# Fitting a Helical Minibinder to GrpE

How can a small protein cover a long, oily stretch of helices while also satisfying the charges scattered along it? This site on GrpE from Chloroflexota poses that problem. Its leucines, valines and aromatic rings invite nonpolar packing, while its acidic and basic side chains need either water or a polar partner.

The target sequence is: MTDATNPTDEVAPETGDTTDNTESVESLRAQLEEAQAAHARARADYANLERRSQEQRLEVGRAALTDAVRGFLPVLDDLLRAIEAAETNVTEGEAAWLEGVRLVAQKFKNVLDQHGVEEIHALGQPFDPTKHEAVGAAPGPEGMVVHLLQRGYTLRDRVIRPAMVMVGNGEGTAPQSGQG

The starting binder, 75 residues forming two helices joined by a loop, is: MSELDIFKAIKRAFEREMRKLRRRNRRYIRRARRRGDLDPDVLRGYEEVGDLLDEALELIDELIDLVEELERRRR

A model of the two together, with the target as the first chain:
């Protein structure tokens, strides 16, 4: 028979040599409570890590799309410019081909929109430093975008390339290079 | 350079962007397999851009067909 643990109210418990069973039981209960607390903490930490990991994966996916779209925007600029040039070069009697080109241009806009890629409307708008990058000033209404130099785009409302613009300086009749 | 030449050059530029995308996707997969953490959301991102570029290439081919027809009729 090992040391007996007798729960007694206020008497000094069997402490000396016979308290090993009592301390062992209390030590094991404390270890169990500590392990249970550690397990509960680990479960909470795992849940928080899992949530944070999922949030990070969603952001990585968006970053990959953003990077790839940003990489092809210069080629898109060239394509849109070429379409505009083709539209202006169409001669009388080529109405069916002009209609075909305009339909394809509209399809391009639809494809971009379906993937959440939208052009920033800048020309004629107030300058907005969150969406526009001013490279200079030009004659025109102060604080308004008066020239669009390079199209800007958003991807699902996030700016992936700002519109490069010139902003009106509000100048009156003063001689400027814009006399022309 | 003719309009047809310009559109064909633009098509080749889109094809280069597609090859860059596929290279980045393969590089991601290789690294993720070494770490054991391949992420479906990243793969989905690469796939979505691939779909966009494929649709753009189809439309560029429609433009090239239109321009070829125009040049043929102008001759």
């Amino acid at each position: 028979m090992t040391d007996a643990t007798n729960p007694t109210d206020e008497v000094a418990p069997e402490t000396g040599d016979t308290t090993d069973n009592t301390e062992s039981v209390e030590s094991l209960r404390a270890q169990l409570e500590e392990a249970q607390a550690a397990h509960a903490r680990a479960r909470a930490d795992y849940a928080n890590l899992e949530r944070r990991s999922q949030e990070q994966r969603l952001e990585v996916g968006r970053a990959a799309l953003t990077d790839a779209v940003r990489g092809f925007l210069p080629v898109l600029d060239d394509l849109l410019r070429a379409i505009e040039a083709a539209e202006t070069n169409v001669t009388e009697g080529e109405a069916a081909w002009l209609e075909g080109v305009r339909l394809v241009a509209q399809k391009f806009k639809n494809v971009l929109d379906q993937h959440g890629v939208e052009e920033i409307h800048a020309l004629g708008q107030p300058f907005d430093p969150t969406k526009h990058e001013a490279v200079g000033a030009a004659p025109g209404p102060e604080g308004m975008v008066v020239h669009l130099l390079q199209r800007g785009y958003t991807l699902r409302d996030r700016v992936i390339r700002p519109a490069m613009v010139m902003v009106g300086n509000g100048e009156g009749t003063a001689p400027q290079s814009g006399q022309g | 350079m003719s309009e047809l030449d310009i559109f064909k050059a633009i098509k080749r530029a889109f094809e280069r962007e597609m090859r860059k995308l596929r290279r980045r996707n393969r590089r991601y997969i290789r690294r993720a397999r070494r770490r054991g953490d391949l992420d479906p959301d990243v793969l989905r991102g690469y796939e979505e851009v691939g779909d966009l570029l494929d649709e753009a290439l189809e439309l560029i081919d429609e433009l090239i067909d239109l321009v070829e027809e125009l040049e043929r009729r102008r001759r």

All structures and binding effects here come from computation, and none is measured. Each mutant is made from, and compared with, the baseline, meaning the best design so far. Target residues are always marked as the target's or GrpE's, and all others belong to the binder.

## A13G and L52M

What happens if helix 1 gives up a methyl group while a leucine in helix 2 becomes methionine?

Prediction: With A13G and L52M, predicted affinity is higher, and this mutant becomes the baseline. L52 rests only against target H115, whereas the longer, flexible M52 also reaches target F72, L112 and V117. G13 keeps little of alanine's contact with target V75. The methionine's reach is the likelier source of the gain, though the two changes are not tested apart.

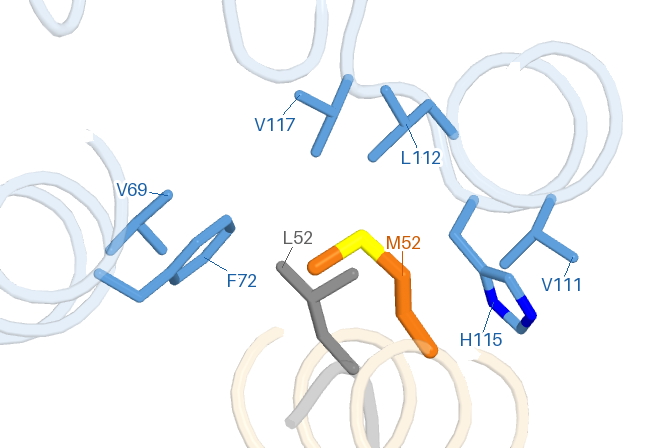
L52M among target V69, F72, V111, L112, H115 and V117, with the old side chain gray, the new one orange and the target's residues blue. The close-ups each come from a single predicted structure, whose polar contacts are dashed; the description keeps to bonds found in a majority of the models.

## E17S, E55M and L59R

Suppose two glutamates become serine and methionine, and a leucine becomes arginine. What follows?

Prediction: The E17S, E55M, L59R mutant is expected to be a far weaker binder and is set aside. In the baseline, E17 lies against target G71 and F72, E55 touches target V111 and hydrogen-bonds to target H115, and L59 sits among target V104, K107 and F108. The mutant cannot be placed reliably. Arginine plausibly suits neither that nonpolar patch nor its lysine, but any of the changes could contribute.

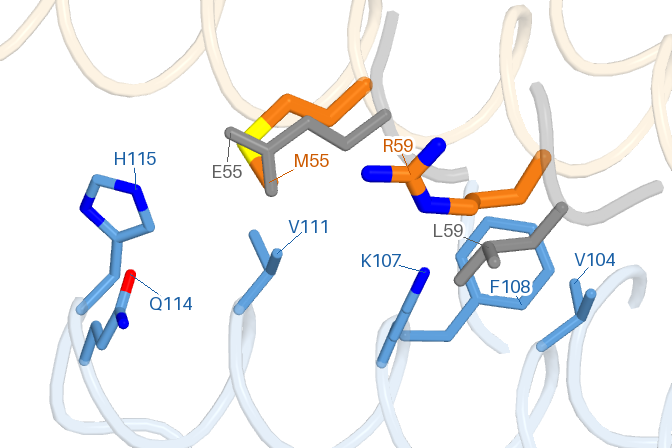
L59R and E55M near target V104, K107, F108, V111, Q114 and H115.

## D37Y and E48D

How does the binder respond to a tyrosine in the loop and a shorter acid in helix 2?

Prediction: D37Y with E48D is predicted to be harmless but no help, so the baseline stays. Y37 still leans on target R57, although the salt bridge is gone. D48 preserves both the backbone hydrogen bond to target H115 and the salt bridge with target R156. New packing elsewhere, including F14 against target F108, may offset the loss.

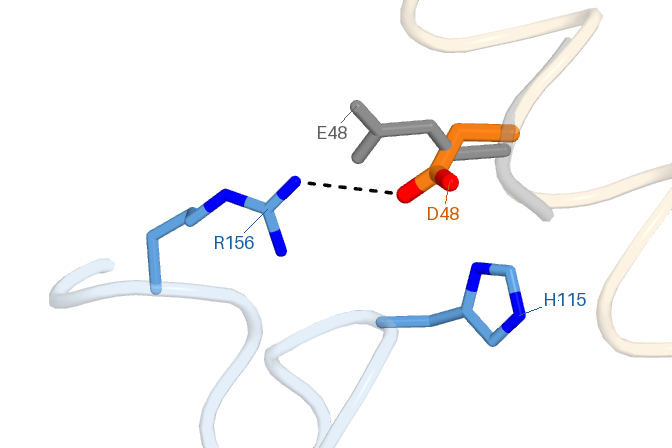
E48D beside target H115 and R156.

## I10L, E48D and R74Y

What if that shorter acid comes with a leucine in helix 1 and a tyrosine near the C-terminus?

Prediction: Predicted affinity is much lower with I10L, E48D and R74Y, and none is kept. The baseline's I10 packs against target D78 and L79, and its R74 pairs with target E94. No dependable bound arrangement emerges for the mutant. Since the previous mutant tolerates E48D, suspicion leans toward the other changes or the combination.

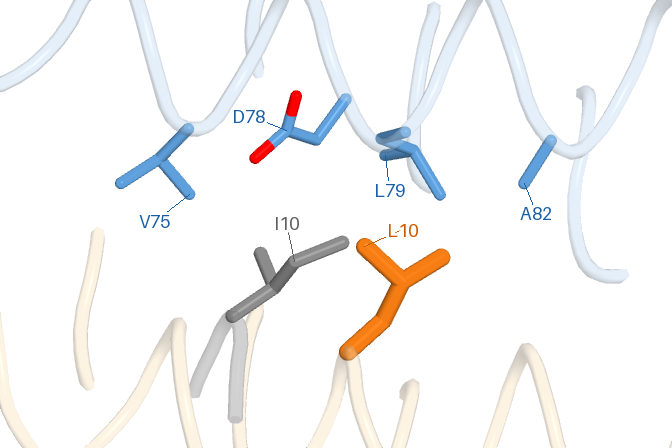
I10L near target V75, D78, L79 and A82.

## L53N

What does an amide do in place of a leucine facing the target's F72?

Prediction: L53N is predicted to be harmful, so leucine stays. N53 still touches the ring, but M52 loses target V117, I60 loses target F108, and E55 loses its hydrogen bond to target H115. A small polar group is probably a poor cover for phenylalanine, loosening the packing around it.

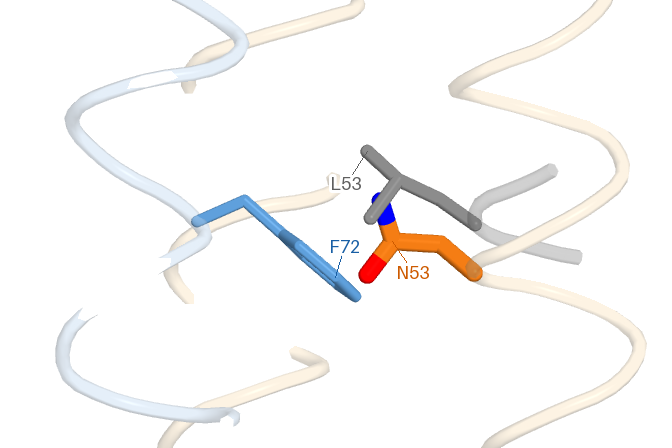
L53N next to target F72.

## R35E

Does it matter if a charge near the end of helix 1 is reversed?

Prediction: R35E gives a much lower predicted affinity and is dropped. R35 only grazes target R57, and E35 has no lasting partner, so the local contacts do not explain the effect. Farther away, E17 leaves target G71 and F72, while M52 trades target V117 for target L65 and V69.

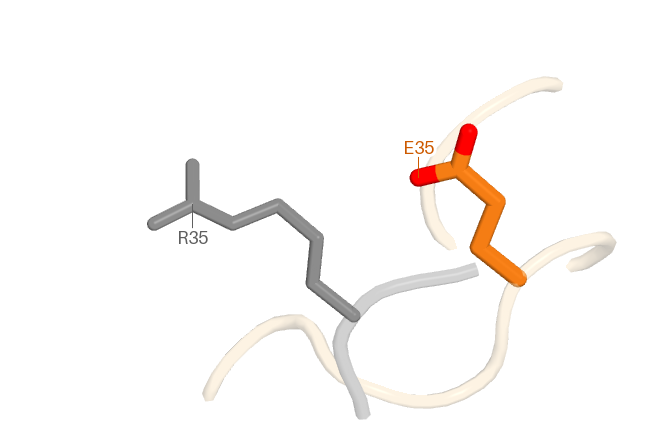
R35E with the old binder overlaid on the new pose, and no target residue near enough to draw.

## R35Q and L66I

And what of a neutral glutamine there, together with an isoleucine at position 66?

Prediction: R35Q with L66I is also expected to make a far weaker binder, leaving the baseline in place. Q35 finds no steady partner. I66 retains target W97 and G100 but lacks leucine's contact with target V101 and its backbone hydrogen bond to target W97. Both L59 and L63 lose target V104. Branching close to the backbone may disturb this stretch, yet both mutants lacking R35 fare badly, so isoleucine cannot be singled out.

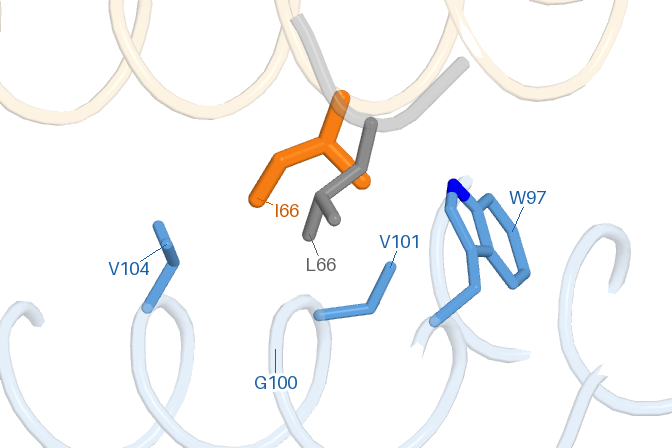
L66I among target W97, G100, V101 and V104.

## D39S

What comes of trimming a loop aspartate to serine?

Prediction: For D39S, predicted affinity is lower, and the change is discarded. In this baseline, D39 touches target L58 and forms a salt bridge with target R62. Serine instead rests against target R57, perhaps a poor exchange because no polar bond replaces the one lost.

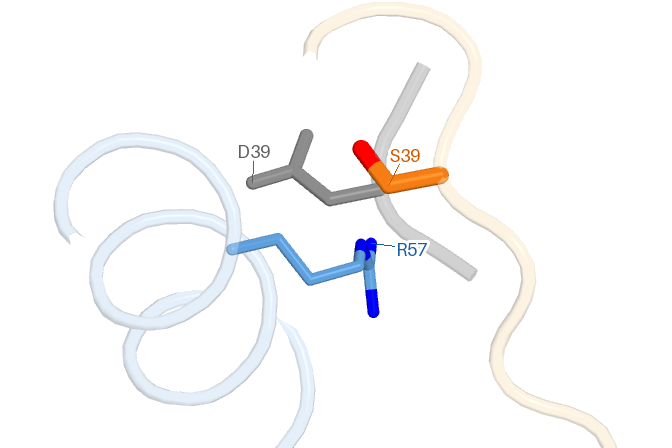
D39S near target R57, with the old binder overlaid on the new pose.

## L53R

How does a long, charged side chain fare opposite the target's F72?

Prediction: L53R is predicted to be very harmful and is not retained. R53 hardly reaches the ring, E17 loses target G71 and F72, and M52 loses target V117. New contacts, such as L21 with target A68, evidently do not compensate. The charge probably prefers water to this nonpolar surface.

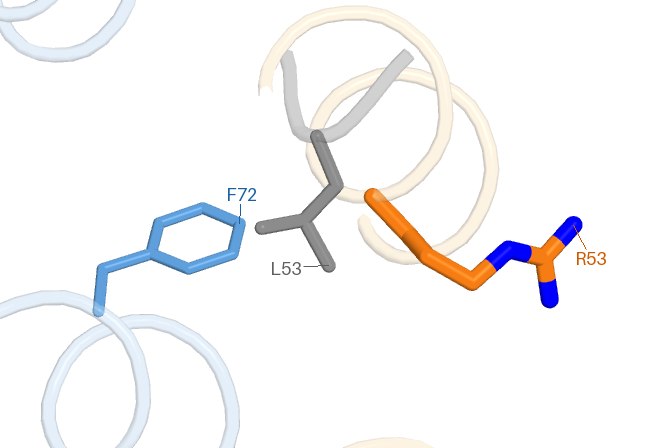
L53R next to target F72.

## L70R

Now put the same substitution near the end of helix 2. What should we expect?

Prediction: L70R is predicted to be helpful and joins the baseline. Like leucine, R70 packs against target E94 and W97, but it adds a salt bridge with that glutamate and a hydrogen bond to the backbone of target N89. Arginine seems to fit here because its hydrocarbon stem preserves the packing while its charged tip finds partners.

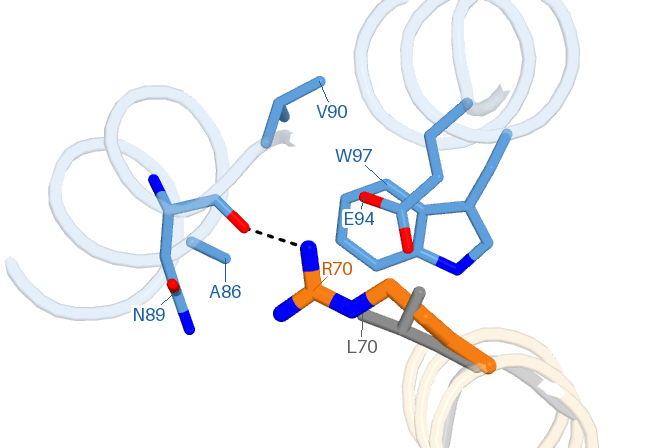
L70R among target A86, N89, V90, E94 and W97.

## D39N, G45A and L53Y

What is the combined effect of an amide in the loop, an added methyl group and an aromatic ring at position 53?

Prediction: The D39N, G45A, L53Y mutant is expected to be a stronger binder, and all three changes carry forward. D39, which by now only brushes target R57 and L58, gives way to an asparagine that hydrogen-bonds to the backbone of target R57. A45 packs against target A64 and L65, where glycine offers almost nothing. Y53 keeps the contact with target F72 and adds a hydrogen bond to its backbone. Each change could contribute, and their shares cannot be separated.

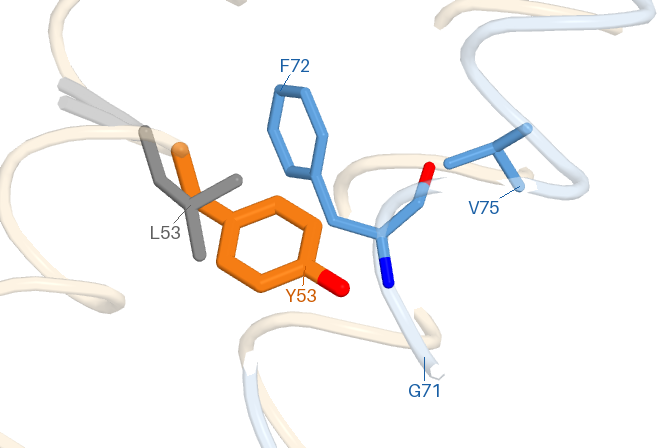
L53Y beside target G71, F72 and V75.

## I10H

What happens when a polar ring replaces an isoleucine in helix 1?

Prediction: I10H lowers predicted affinity, so isoleucine remains. H10 hydrogen-bonds to target D78, but its packing moves from target D78 and L79 to target P74 and V75. The binder shifts, and F7 loses target A82 and I83. The new bond apparently does not repay the disturbed nonpolar fit.

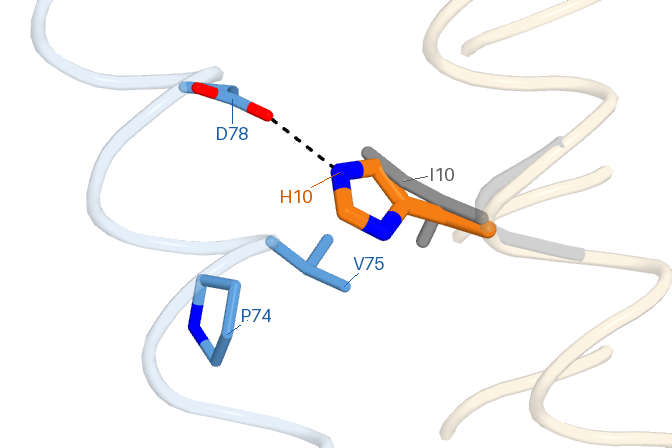
I10H near target P74, V75 and D78, with the old binder overlaid on the new pose.

## E48A

How much changes if a salt-bridging glutamate is cut back to alanine?

Prediction: E48A leaves predicted affinity about the same, and the baseline stands. The salt bridge with target R156 and the hydrogen bond to target H115 both disappear, leaving only a faint touch on the histidine. Such bonds may earn little more than the cost of taking their polar groups out of water.

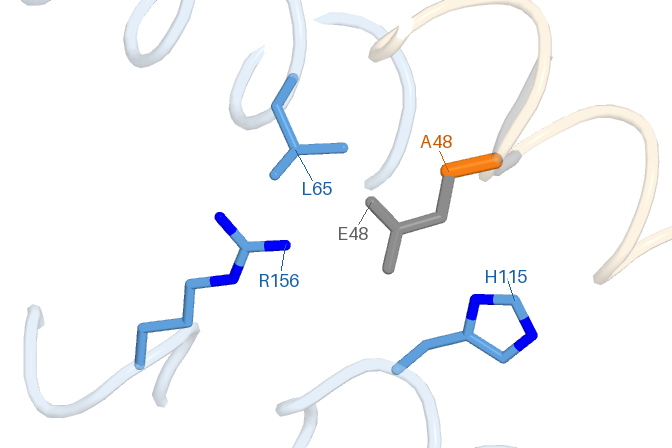
E48A near target L65, H115 and R156.

## E48D and R74G

What if that glutamate is shortened while position 74 loses its side chain?

Prediction: Together, E48D and R74G are predicted to be harmless, though neither is adopted. D48 scarcely reaches target H115 and R156. G74 gives up arginine's salt bridge with target E94 and its hydrogen bond to the backbone of target N89. R70 engages the same partners, which may make R74 dispensable in this baseline.

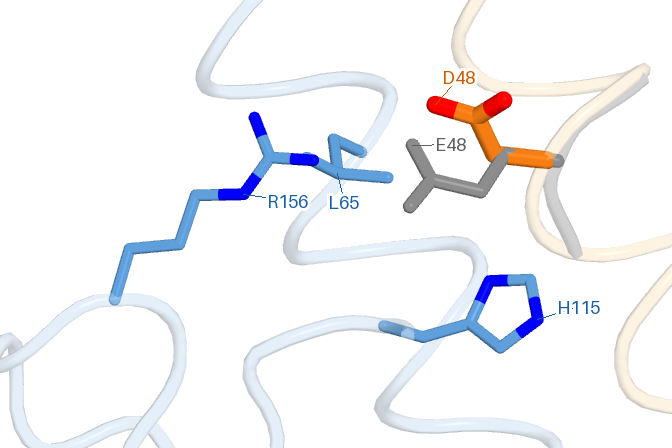
E48D near target L65, H115 and R156.

## E3F, M52L and R70M

Where do we land if two charged residues turn nonpolar and position 52 returns to leucine?

Prediction: The E3F, M52L, R70M mutant is expected to bind about as well as the baseline, which is kept. F3 extends glutamate's contact with target A86 to target A85 and N89. L52 touches target F72 and H115, just as M52 now does. M70 keeps the packing against target E94 and W97 but loses arginine's polar bonds. Gains and losses may cancel.

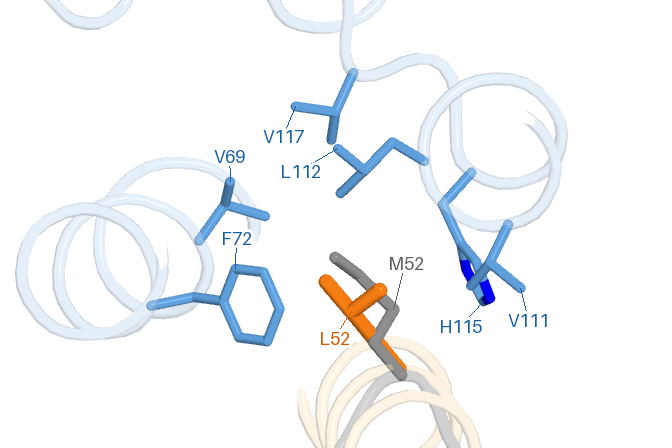
M52L among target V69, F72, V111, L112, H115 and V117.

## E3W and M52L

With R70 left alone, what do tryptophan at position 3 and leucine at position 52 do?

Prediction: Predicted affinity is essentially unchanged by E3W and M52L, so neither carries forward. W3 covers target A85, A86 and N89 and hydrogen-bonds to that asparagine, while L52 again holds target F72 and H115. Extra contact at the binder's tip seems to bring little, at least in this pairing.

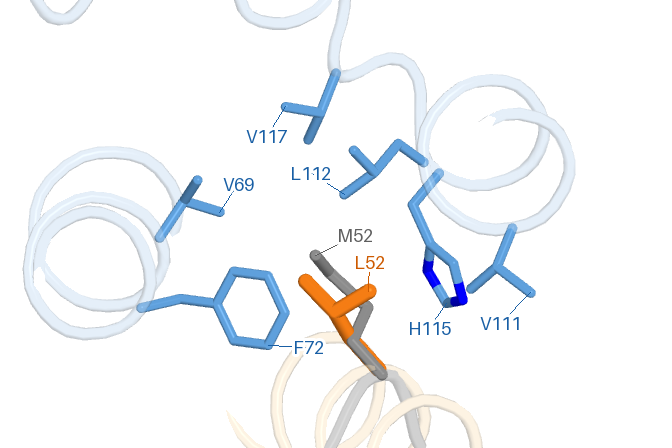
M52L with target F72 and H115, alongside target V69, V111, L112 and V117.

## V42N

What results from swapping a valine early in helix 2 for an amide of similar size?

Prediction: V42N is expected to give a weaker binder, and valine is retained. V42 sits against target V60 and A64, whereas N42 only skims them and target G61. E48 also loses its hydrogen bond to target H115. These target residues have no polar side chains, so the amide probably gains nothing for shedding water.

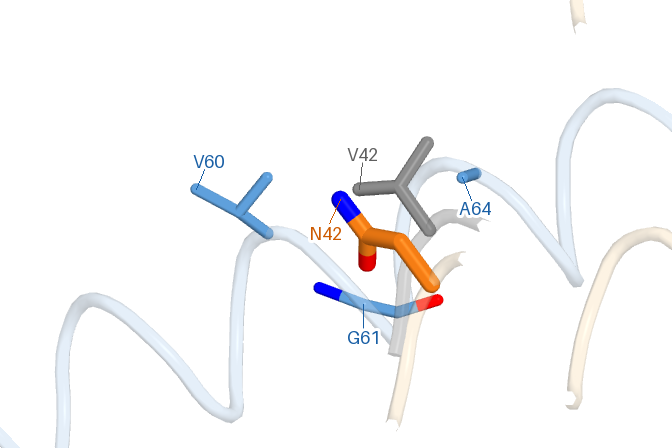
V42N near target V60, G61 and A64.

## I10L, F14L and Y53H

What do two leucines in helix 1 and a histidine at position 53 add up to?

Prediction: The combination of I10L, F14L and Y53H is predicted to be harmful, and the baseline holds. L10 keeps target D78 and L79. L14 retains target F72 and V75 but lacks phenylalanine's reach to target L76 and L79. H53 touches target F72 without tyrosine's hydrogen bond. Thinner coverage of this central patch is a plausible cause, though no single change is isolated.

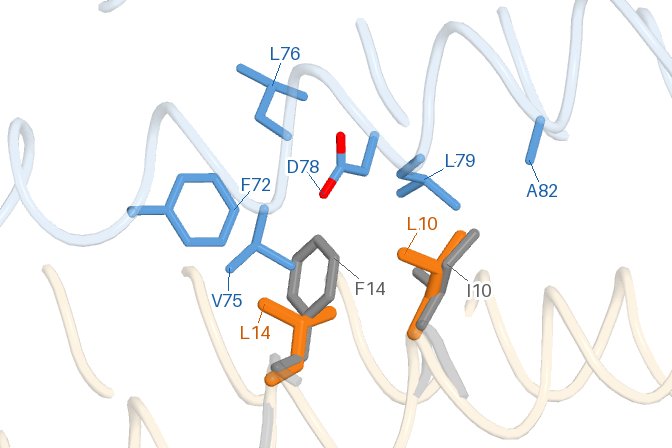
I10L and F14L among target F72, V75, L76, D78, L79 and A82.

## The resulting design and what GrpE asks of a binder

The best design carries A13G, D39N, G45A, L52M, L53Y and L70R, and its predicted affinity is far higher than that of the starting binder.

Its sequence is: MSELDIFKAIKRGFEREMRKLRRRNRRYIRRARRRGDLNPDVLRAYEEVGDMYDEALELIDELIDLVEERERRRR

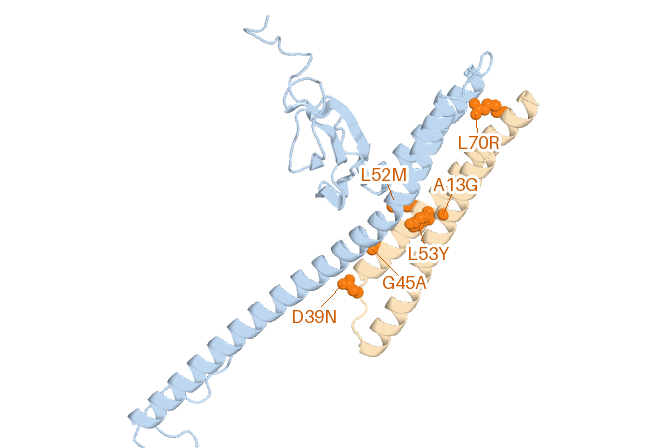
The whole final complex, with the target pale blue, the binder pale orange and the side chains that differ from the start as orange spheres.

The predictions favor a continuous, largely nonpolar face. In the final model, F7, I10 and F14 cover the target's helix from F72 to A86, while L59, I60, L63 and L66 line the target's stretch from W97 to F108. In the middle, methionine or leucine at position 52 and tyrosine or leucine at position 53 suit target F72. Small nonpolar side chains at positions 42 and 45 fit the surface around target A64.

Polar groups are favored where they add a bond while preserving packing, most clearly with arginine at position 70 beside target E94 and W97. The hydrogen bonds from N39 and Y53 to the target's backbone may help too, whereas positions 3 and 48 appear tolerant, as does glycine at position 74 once R70 is present.

The predictions argue against asparagine or arginine at position 53, asparagine at 42, histidine at 10 and serine at 39. They also favor keeping R35, even though its contacts do not reveal why.